Side-chain choices in a nanobody against a HEAT repeat protein

An exposed phenylalanine sits on a helix of the target, a HEAT repeat domain-containing protein from Geobacteraceae, with a glutamate and an arginine about two turns further along. Here a series of nanobody variants is ranked against that site. The structures and all effects on binding are computed estimates, and none has been measured.

Target sequence: MLREAKAAKLIEWFCKAAIRHAEAMENLQEEVSAAQVEDLDRFYAAVLREGALDLFLTLLDNEDVRVAGMAAVYAIREEPDRCREVLMRLSTTLPGLTGFRAQAALERWDSGDWNK

Starting nanobody: EVQLVESGGGVVQPGGSLRLSCAASGFTFSRYILYWYRQAAGIERELIAAITTLGVTAYVDSVKGRFTISRDNSENTMYLQMNSLRAEDTGLYYCARTPPSRTRREAYPPRVDSWGQGTLVTVSS

This is the structural model for those sequences.
Amino acid sequence: MLREAKAAKLIEWFCKAAIRHAEAMENLQEEVSAAQVEDLDRFYAAVLREGALDLFLTLLDNEDVRVAGMAAVYAIREEPDRCREVLMRLSTTLPGLTGFRAQAALERWDSGDWNK
Amino acid sequence: EVQLVESGGGVVQPGGSLRLSCAASGFTFSRYILYWYRQAAGIERELIAAITTLGVTAYVDSVKGRFTISRDNSENTMYLQMNSLRAEDTGLYYCARTPPSRTRREAYPPRVDSWGQGTLVTVSS
Repeated sequence: MLREAKAAKLIEWFCKAAIRHAEAMENLQEEVSAAQVEDLDRFYAAVLREGALDLFLTLLDNEDVRVAGMAAVYAIREEPDRCREVLMRLSTTLPGLTGFRAQAALERWDSGDWNK
Repeated sequence: EVQLVESGGGVVQPGGSLRLSCAASGFTFSRYILYWYRQAAGIERELIAAITTLGVTAYVDSVKGRFTISRDNSENTMYLQMNSLRAEDTGLYYCARTPPSRTRREAYPPRVDSWGQGTLVTVSS
């Protein structure tokens, strides 16, 4: 498998898992949402192992804010300024739980809860 | 021991108001994202309001404009002000929390890790 084709698949799988996670959170499906987090962790770790971070970061501009927000959360240690900017924009422009999730992520990052 | 204790439920007429309280103990209250959920008979629990550690709030459409979530970190208490109550607001109301993230895999609010026992709100004429 070509490295570019493998990276594209990982990113596609990440996008699908991010959307399923958001849907599970909206429907209070705790086990489903936890399973998506396990998948998101695994896919992101693989993106880093394949050296595909630059391609992954294109998700920060994704039209689906559920994808852009999750991508920002995952890449924030690698690209803190850019990912924080995305989360801040989402938190201030989006209503309801989508904006709430972005604000919560910013607060956790800024408080140092994420092991820097 | 972590405790979340709801109070303030009761019987009220349509159009009335109630204020629920959630008294918390056994943890650093100010570090937790907090929620109100409700459960009507025969229905799964539903999230109705959420508040971050900095006081940013969100609501589901069915309660937006009528309910207000707030927190007082100095008293370790969360509140739900419920106005313009309707019969469909009848149910058991729970407070809940989400722990601080320790890794980025928990970066978006993860599942609730603790629940109160609930306080009953009945809206009937």

Numbering runs sequentially along each chain, with no antibody scheme. At the start, binder I33, A50, T52 and A58 surround target F100, while binder T52, T53 and the L54 backbone hydrogen bond to target E107. CDR3 reaches target R101 and R108, and binder R31 forms a salt bridge with target D113. Each variant is compared with the parent sequence, meaning the best design so far.

I51→W/L54→W/S101→G/R111→H is a poorer predicted binder than the parent sequence. Originally, binder L54 rests against target E107 and binder S101 against target R108, while the other two positions only graze the target. The variant cannot be placed reliably, so crowding from two tryptophans in CDR2 and extra flexibility from glycine in CDR3 are only possibilities.

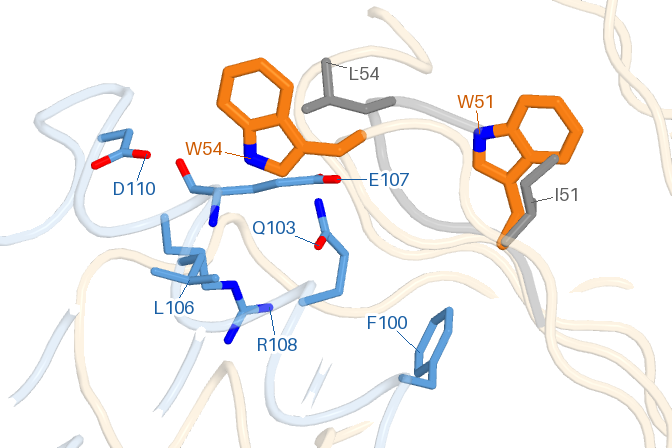
L54→W and I51→W overlaid on the earlier pose near target F100, Q103 and E107, with old side chains gray, new ones orange and target residues blue. Here and below, any dashes link polar atoms that lie close in one sampled model; the text counts only contacts that most of the models share.

T52→N/L54→I scores far below the parent sequence. Both original CDR2 residues contact target E107, and the threonine also lies against target F100. No dependable pose emerges, but asparagine may be a poor substitute for a residue that offers both a hydroxyl and a methyl group.

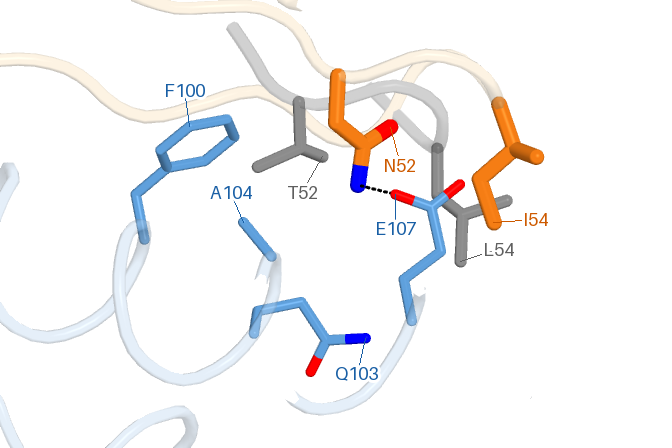
T52→N and L54→I beside target F100, Q103, A104 and E107.

With T52→K/T53→Y, predicted affinity decreases sharply. A lysine near target E107 sounds attractive, yet these edits replace two threonines that already hydrogen bond to it. The new geometry is uncertain, and the longer side chains may simply not fit so close to the helix.

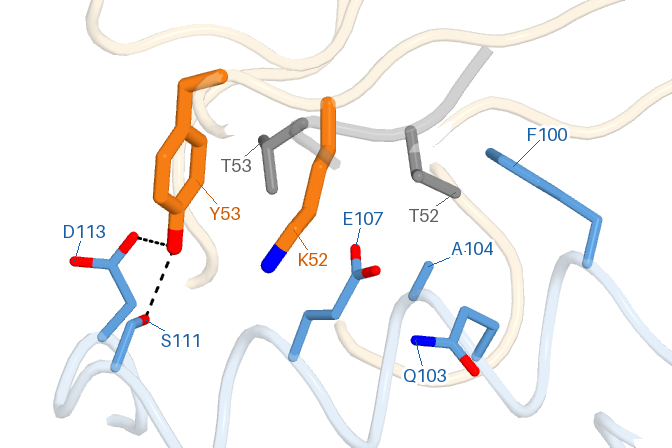
T52→K and T53→Y with target F100, E107, S111 and D113.

R104→L/R111→K leaves predicted affinity about unchanged and is not kept. In CDR3, binder R104 hydrogen bonds to the backbone of target Y74 but sits near the like charge of target R77. Leucine instead contacts target V73, I76, A105, R108 and W114, while binder S101 and A107 lose their packing, so gains and losses may cancel. Either residue at binder position 111 just brushes target E30.

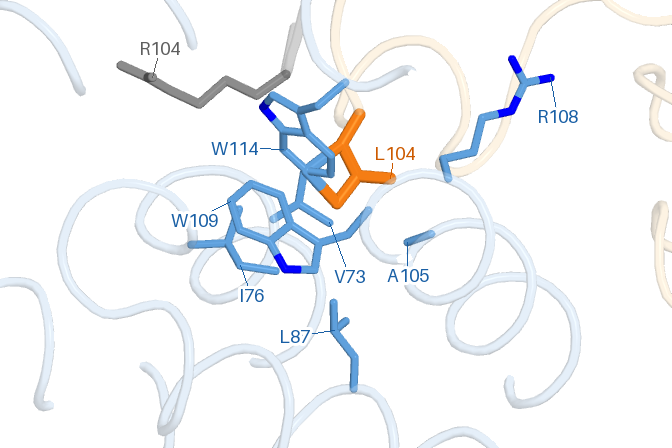
R104→L among target V73, I76, A105, R108 and W114.

T52→H/L54→Y is predicted to destabilize the complex strongly. Two rings replace the binder threonine and leucine that meet target E107, and there is no trustworthy pose to inspect. Losing binder T52 is the common thread in the large drops so far, although it never changes alone.

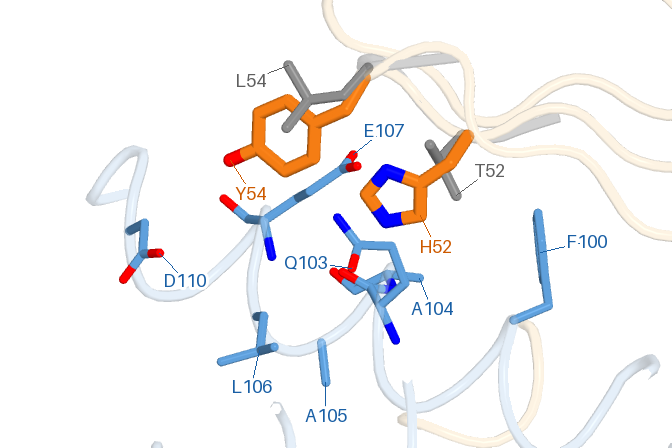
T52→H and L54→Y superimposed on the earlier pose, near target F100, Q103 and E107.

L54→F alone scores level with the parent sequence, which stays as it is. Phenylalanine still leans on target E107, though the backbone hydrogen bond at this position disappears. Binder position 54 thus tolerates a ring, which casts further suspicion on the histidine in the previous variant.

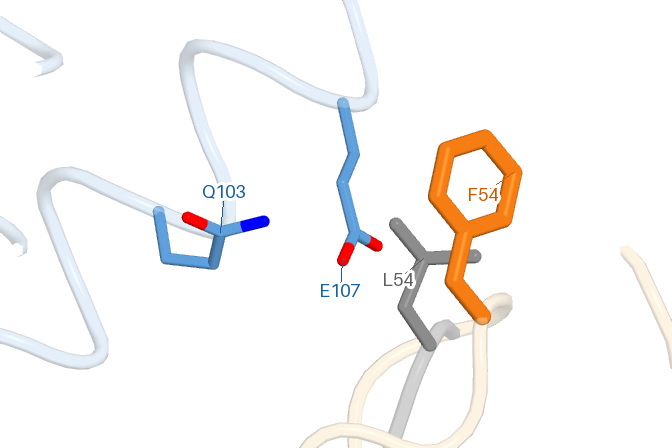
L54→F next to target Q103 and E107.

For T52→V/S101→F/R104→I/R105→V, the predicted effect is negative. Valine keeps threonine's shape but cannot offer a hydroxyl to target E107, and the CDR3 edits replace polar residues that touch target R108, Y74 and V37. With four edits and an unresolved binding mode, the blame cannot be assigned.

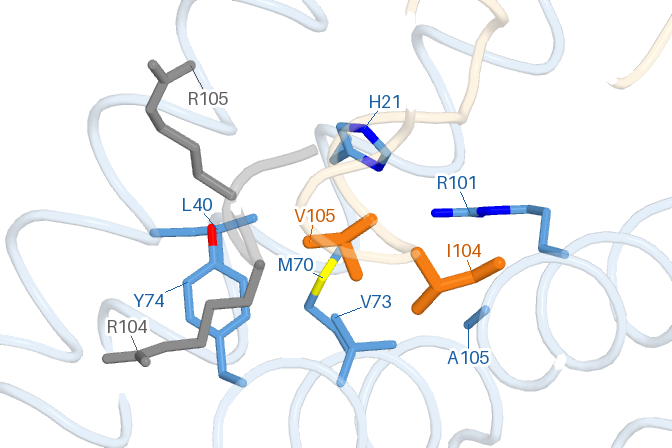
R104→I and R105→V laid onto the earlier pose, with target H21, M70, V73 and Y74.

A58→F/P109→F is a better predicted binder and becomes the parent sequence. In CDR2, alanine reaches only target F100, whereas phenylalanine also covers target G96 and L97. In CDR3, position 109 trades target R101 for H21 and M25, and binder R104 is no longer close to target R77. Burying more nonpolar surface is a plausible explanation, though neither edit is tested separately.

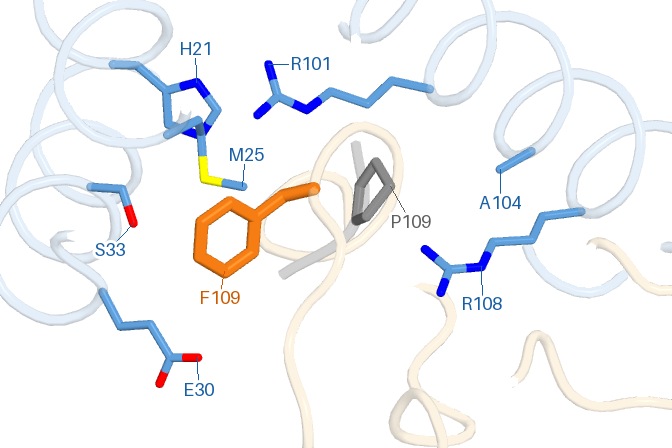
P109→F with target H21, M25 and R101.

T103→S/F109→L has a neutral predicted effect and is set aside. Binder position 103 gives up packing against target K116, and the leucine at 109 only skims target M25 and R101. Binder S101 gains a hydrogen bond to target W114, while binder R104 again approaches target R77. The ring at 109 therefore looks dispensable.

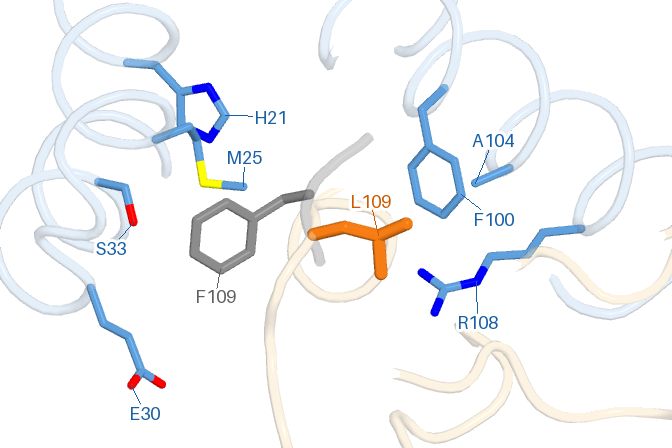
F109→L near target H21, M25 and F100.

R102→H/T103→W/R104→L/Y108→Q scores about the same as the parent sequence and is not carried forward. Binder Y108 nestles among target G69, M70, V73, R101, A102 and A105, whereas glutamine, in a shifted pose, scarcely reaches target M25. The histidine meets target W114 and N115 and hydrogen bonds to the K116 backbone, the leucine contacts target R108 and W114, and the tryptophan finds no steady partner. These new contacts may offset the missing tyrosine.

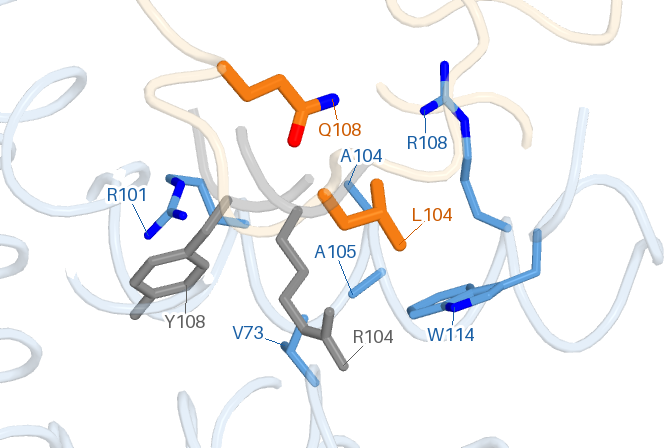
Y108→Q and R104→L near target V73, R101, R108 and W114, with the old binder laid onto the new pose.

With P110→L, predicted affinity increases greatly, and the variant becomes the parent sequence. Proline at this CDR3 position touches target M25 and R101. Leucine keeps both and adds target L97 and F100, the patch that binder F58 also covers. The backbone of binder Y108 gains a hydrogen bond to target R101, although binder I33 loses contact with target F100. This single edit earns the credit, probably through longer hydrophobic reach, a backbone freed from proline's ring, or both.

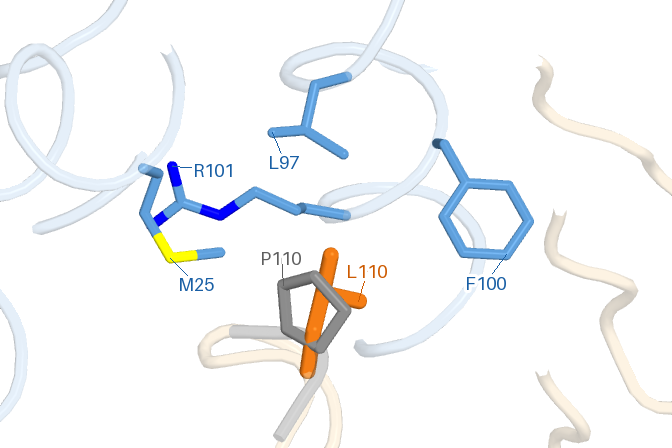
P110→L among target M25, L97, F100 and R101.

R102→A/R104→N scores above the parent sequence and replaces it. By now both binder arginines make only glancing contact with the target's C-terminal tail. Asparagine hydrogen bonds to the backbone of target V73 and sits against target A105 and W109, while the backbones of binder A102 and P100 bond to target R108. Shorter, uncharged side chains may let the loop settle around that positive residue.

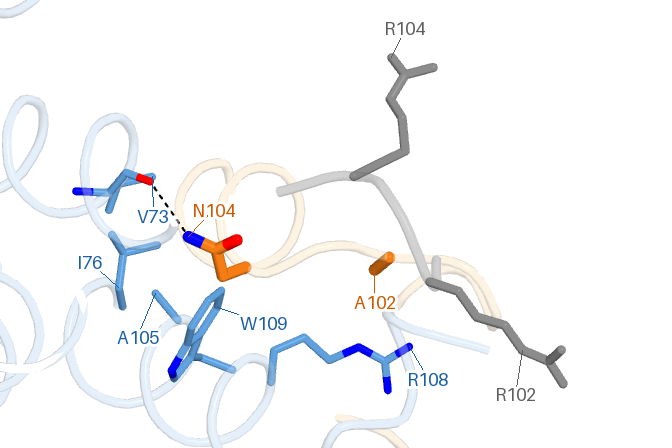
R104→N and R102→A near target V73, A105, R108 and W109, with the old binder superimposed on the new pose.

V56→S makes no appreciable difference to predicted affinity, so valine stays. Its packing against target Q103 fades to light contact with Q103 and F100, while binder T52 picks up target A104. This CDR2 side chain seems to carry little of the interface.

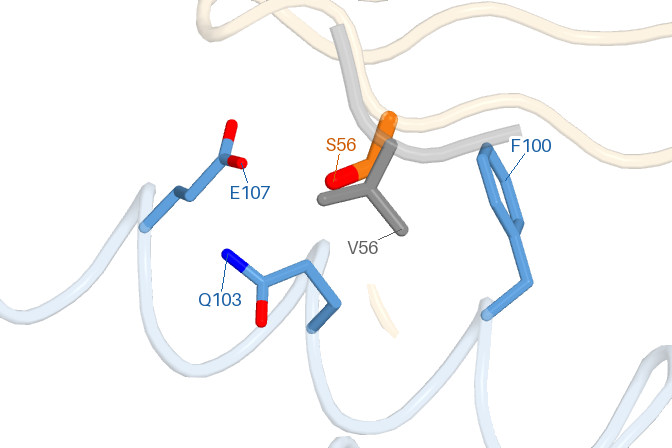
V56→S beside target F100, Q103 and E107.

T98→S/N104→P/A107→V/F109→L is predicted to stabilize the complex, and all four edits enter the parent sequence. Proline gives up asparagine's hydrogen bond but adds target R108 and W114 to its contacts with A105 and W109. Valine adds target A105 to A104 and R108. Leucine keeps target V37 and M70 while releasing H21 and Y74, and binder position 98 has no lasting contact either way. Closer nonpolar packing in CDR3 may outweigh the loss of binder T53's hydrogen bonds to target E107 and the approach of binder E44 to the like charge of target E30.

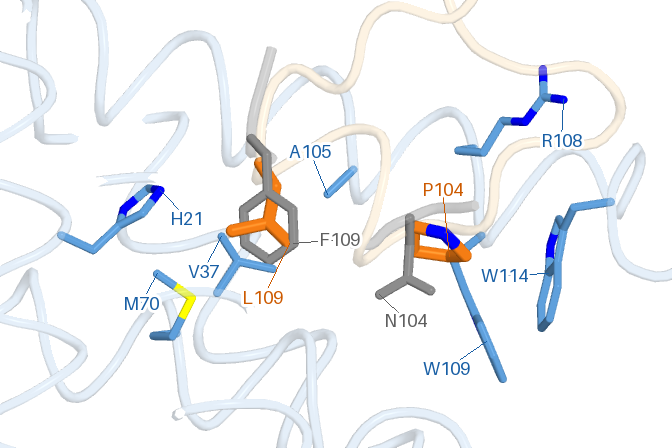
N104→P and F109→L with target V37, M70, A105, W109 and W114.

S101→R/L110→D is an equivalent predicted binder and is not adopted. Where serine simply rests on target W114, arginine adds a salt bridge to target D113 and hydrogen bonds to target N115 and the W114 backbone. Aspartate forms a salt bridge with target R101 but abandons target M25 and L97, and binder R31 loses its backbone bond to target R108. The polar gains may merely repay the lost hydrophobic packing and the cost of stripping water from charges.

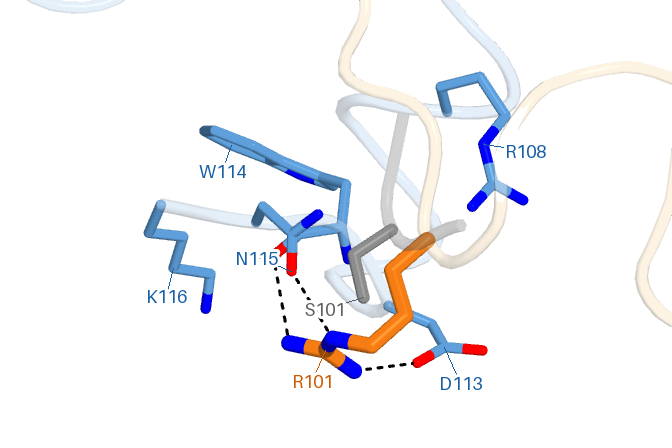
S101→R near target R108, D113, W114 and N115.

The best design overall carries A58→F/T98→S/R102→A/R104→P/A107→V/P109→L/P110→L. It is a far better predicted binder than the start, and its interface is modelled with confidence.

Final nanobody: EVQLVESGGGVVQPGGSLRLSCAASGFTFSRYILYWYRQAAGIERELIAAITTLGVTFYVDSVKGRFTISRDNSENTMYLQMNSLRAEDTGLYYCARSPPSATPREVYLLRVDSWGQGTLVTVSS

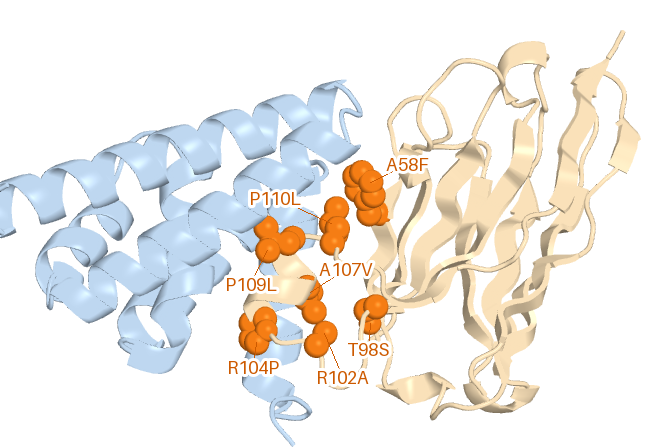
The whole final complex, with the target pale blue, the binder pale orange and side chains that differ from the start as orange spheres.

Against this target, the predictions favor hydrophobic cover over target M25, L97 and F100. Leucine at binder position 110 has the clearest support, and phenylalanine at 58 is supported as part of a pair. Around target A105, R108, W109 and W114, they favor compact, uncharged CDR3 residues, here A102, P104 and V107, with binder backbone available to hydrogen bond to target R108. That evidence also comes from combined edits. Binder Y108 packs broadly, although one variant loses it without a net cost, and positions 54, 56 and 109 allow some latitude.

The predictions also favor keeping a small, hydroxyl-bearing threonine at binder position 52, between target F100 and E107. Every variant that replaces it scores lower, always alongside other edits, so larger residues there are the main thing to avoid. Extra salt bridges bring no predicted gain in the variant that gives up hydrophobic contact to make them.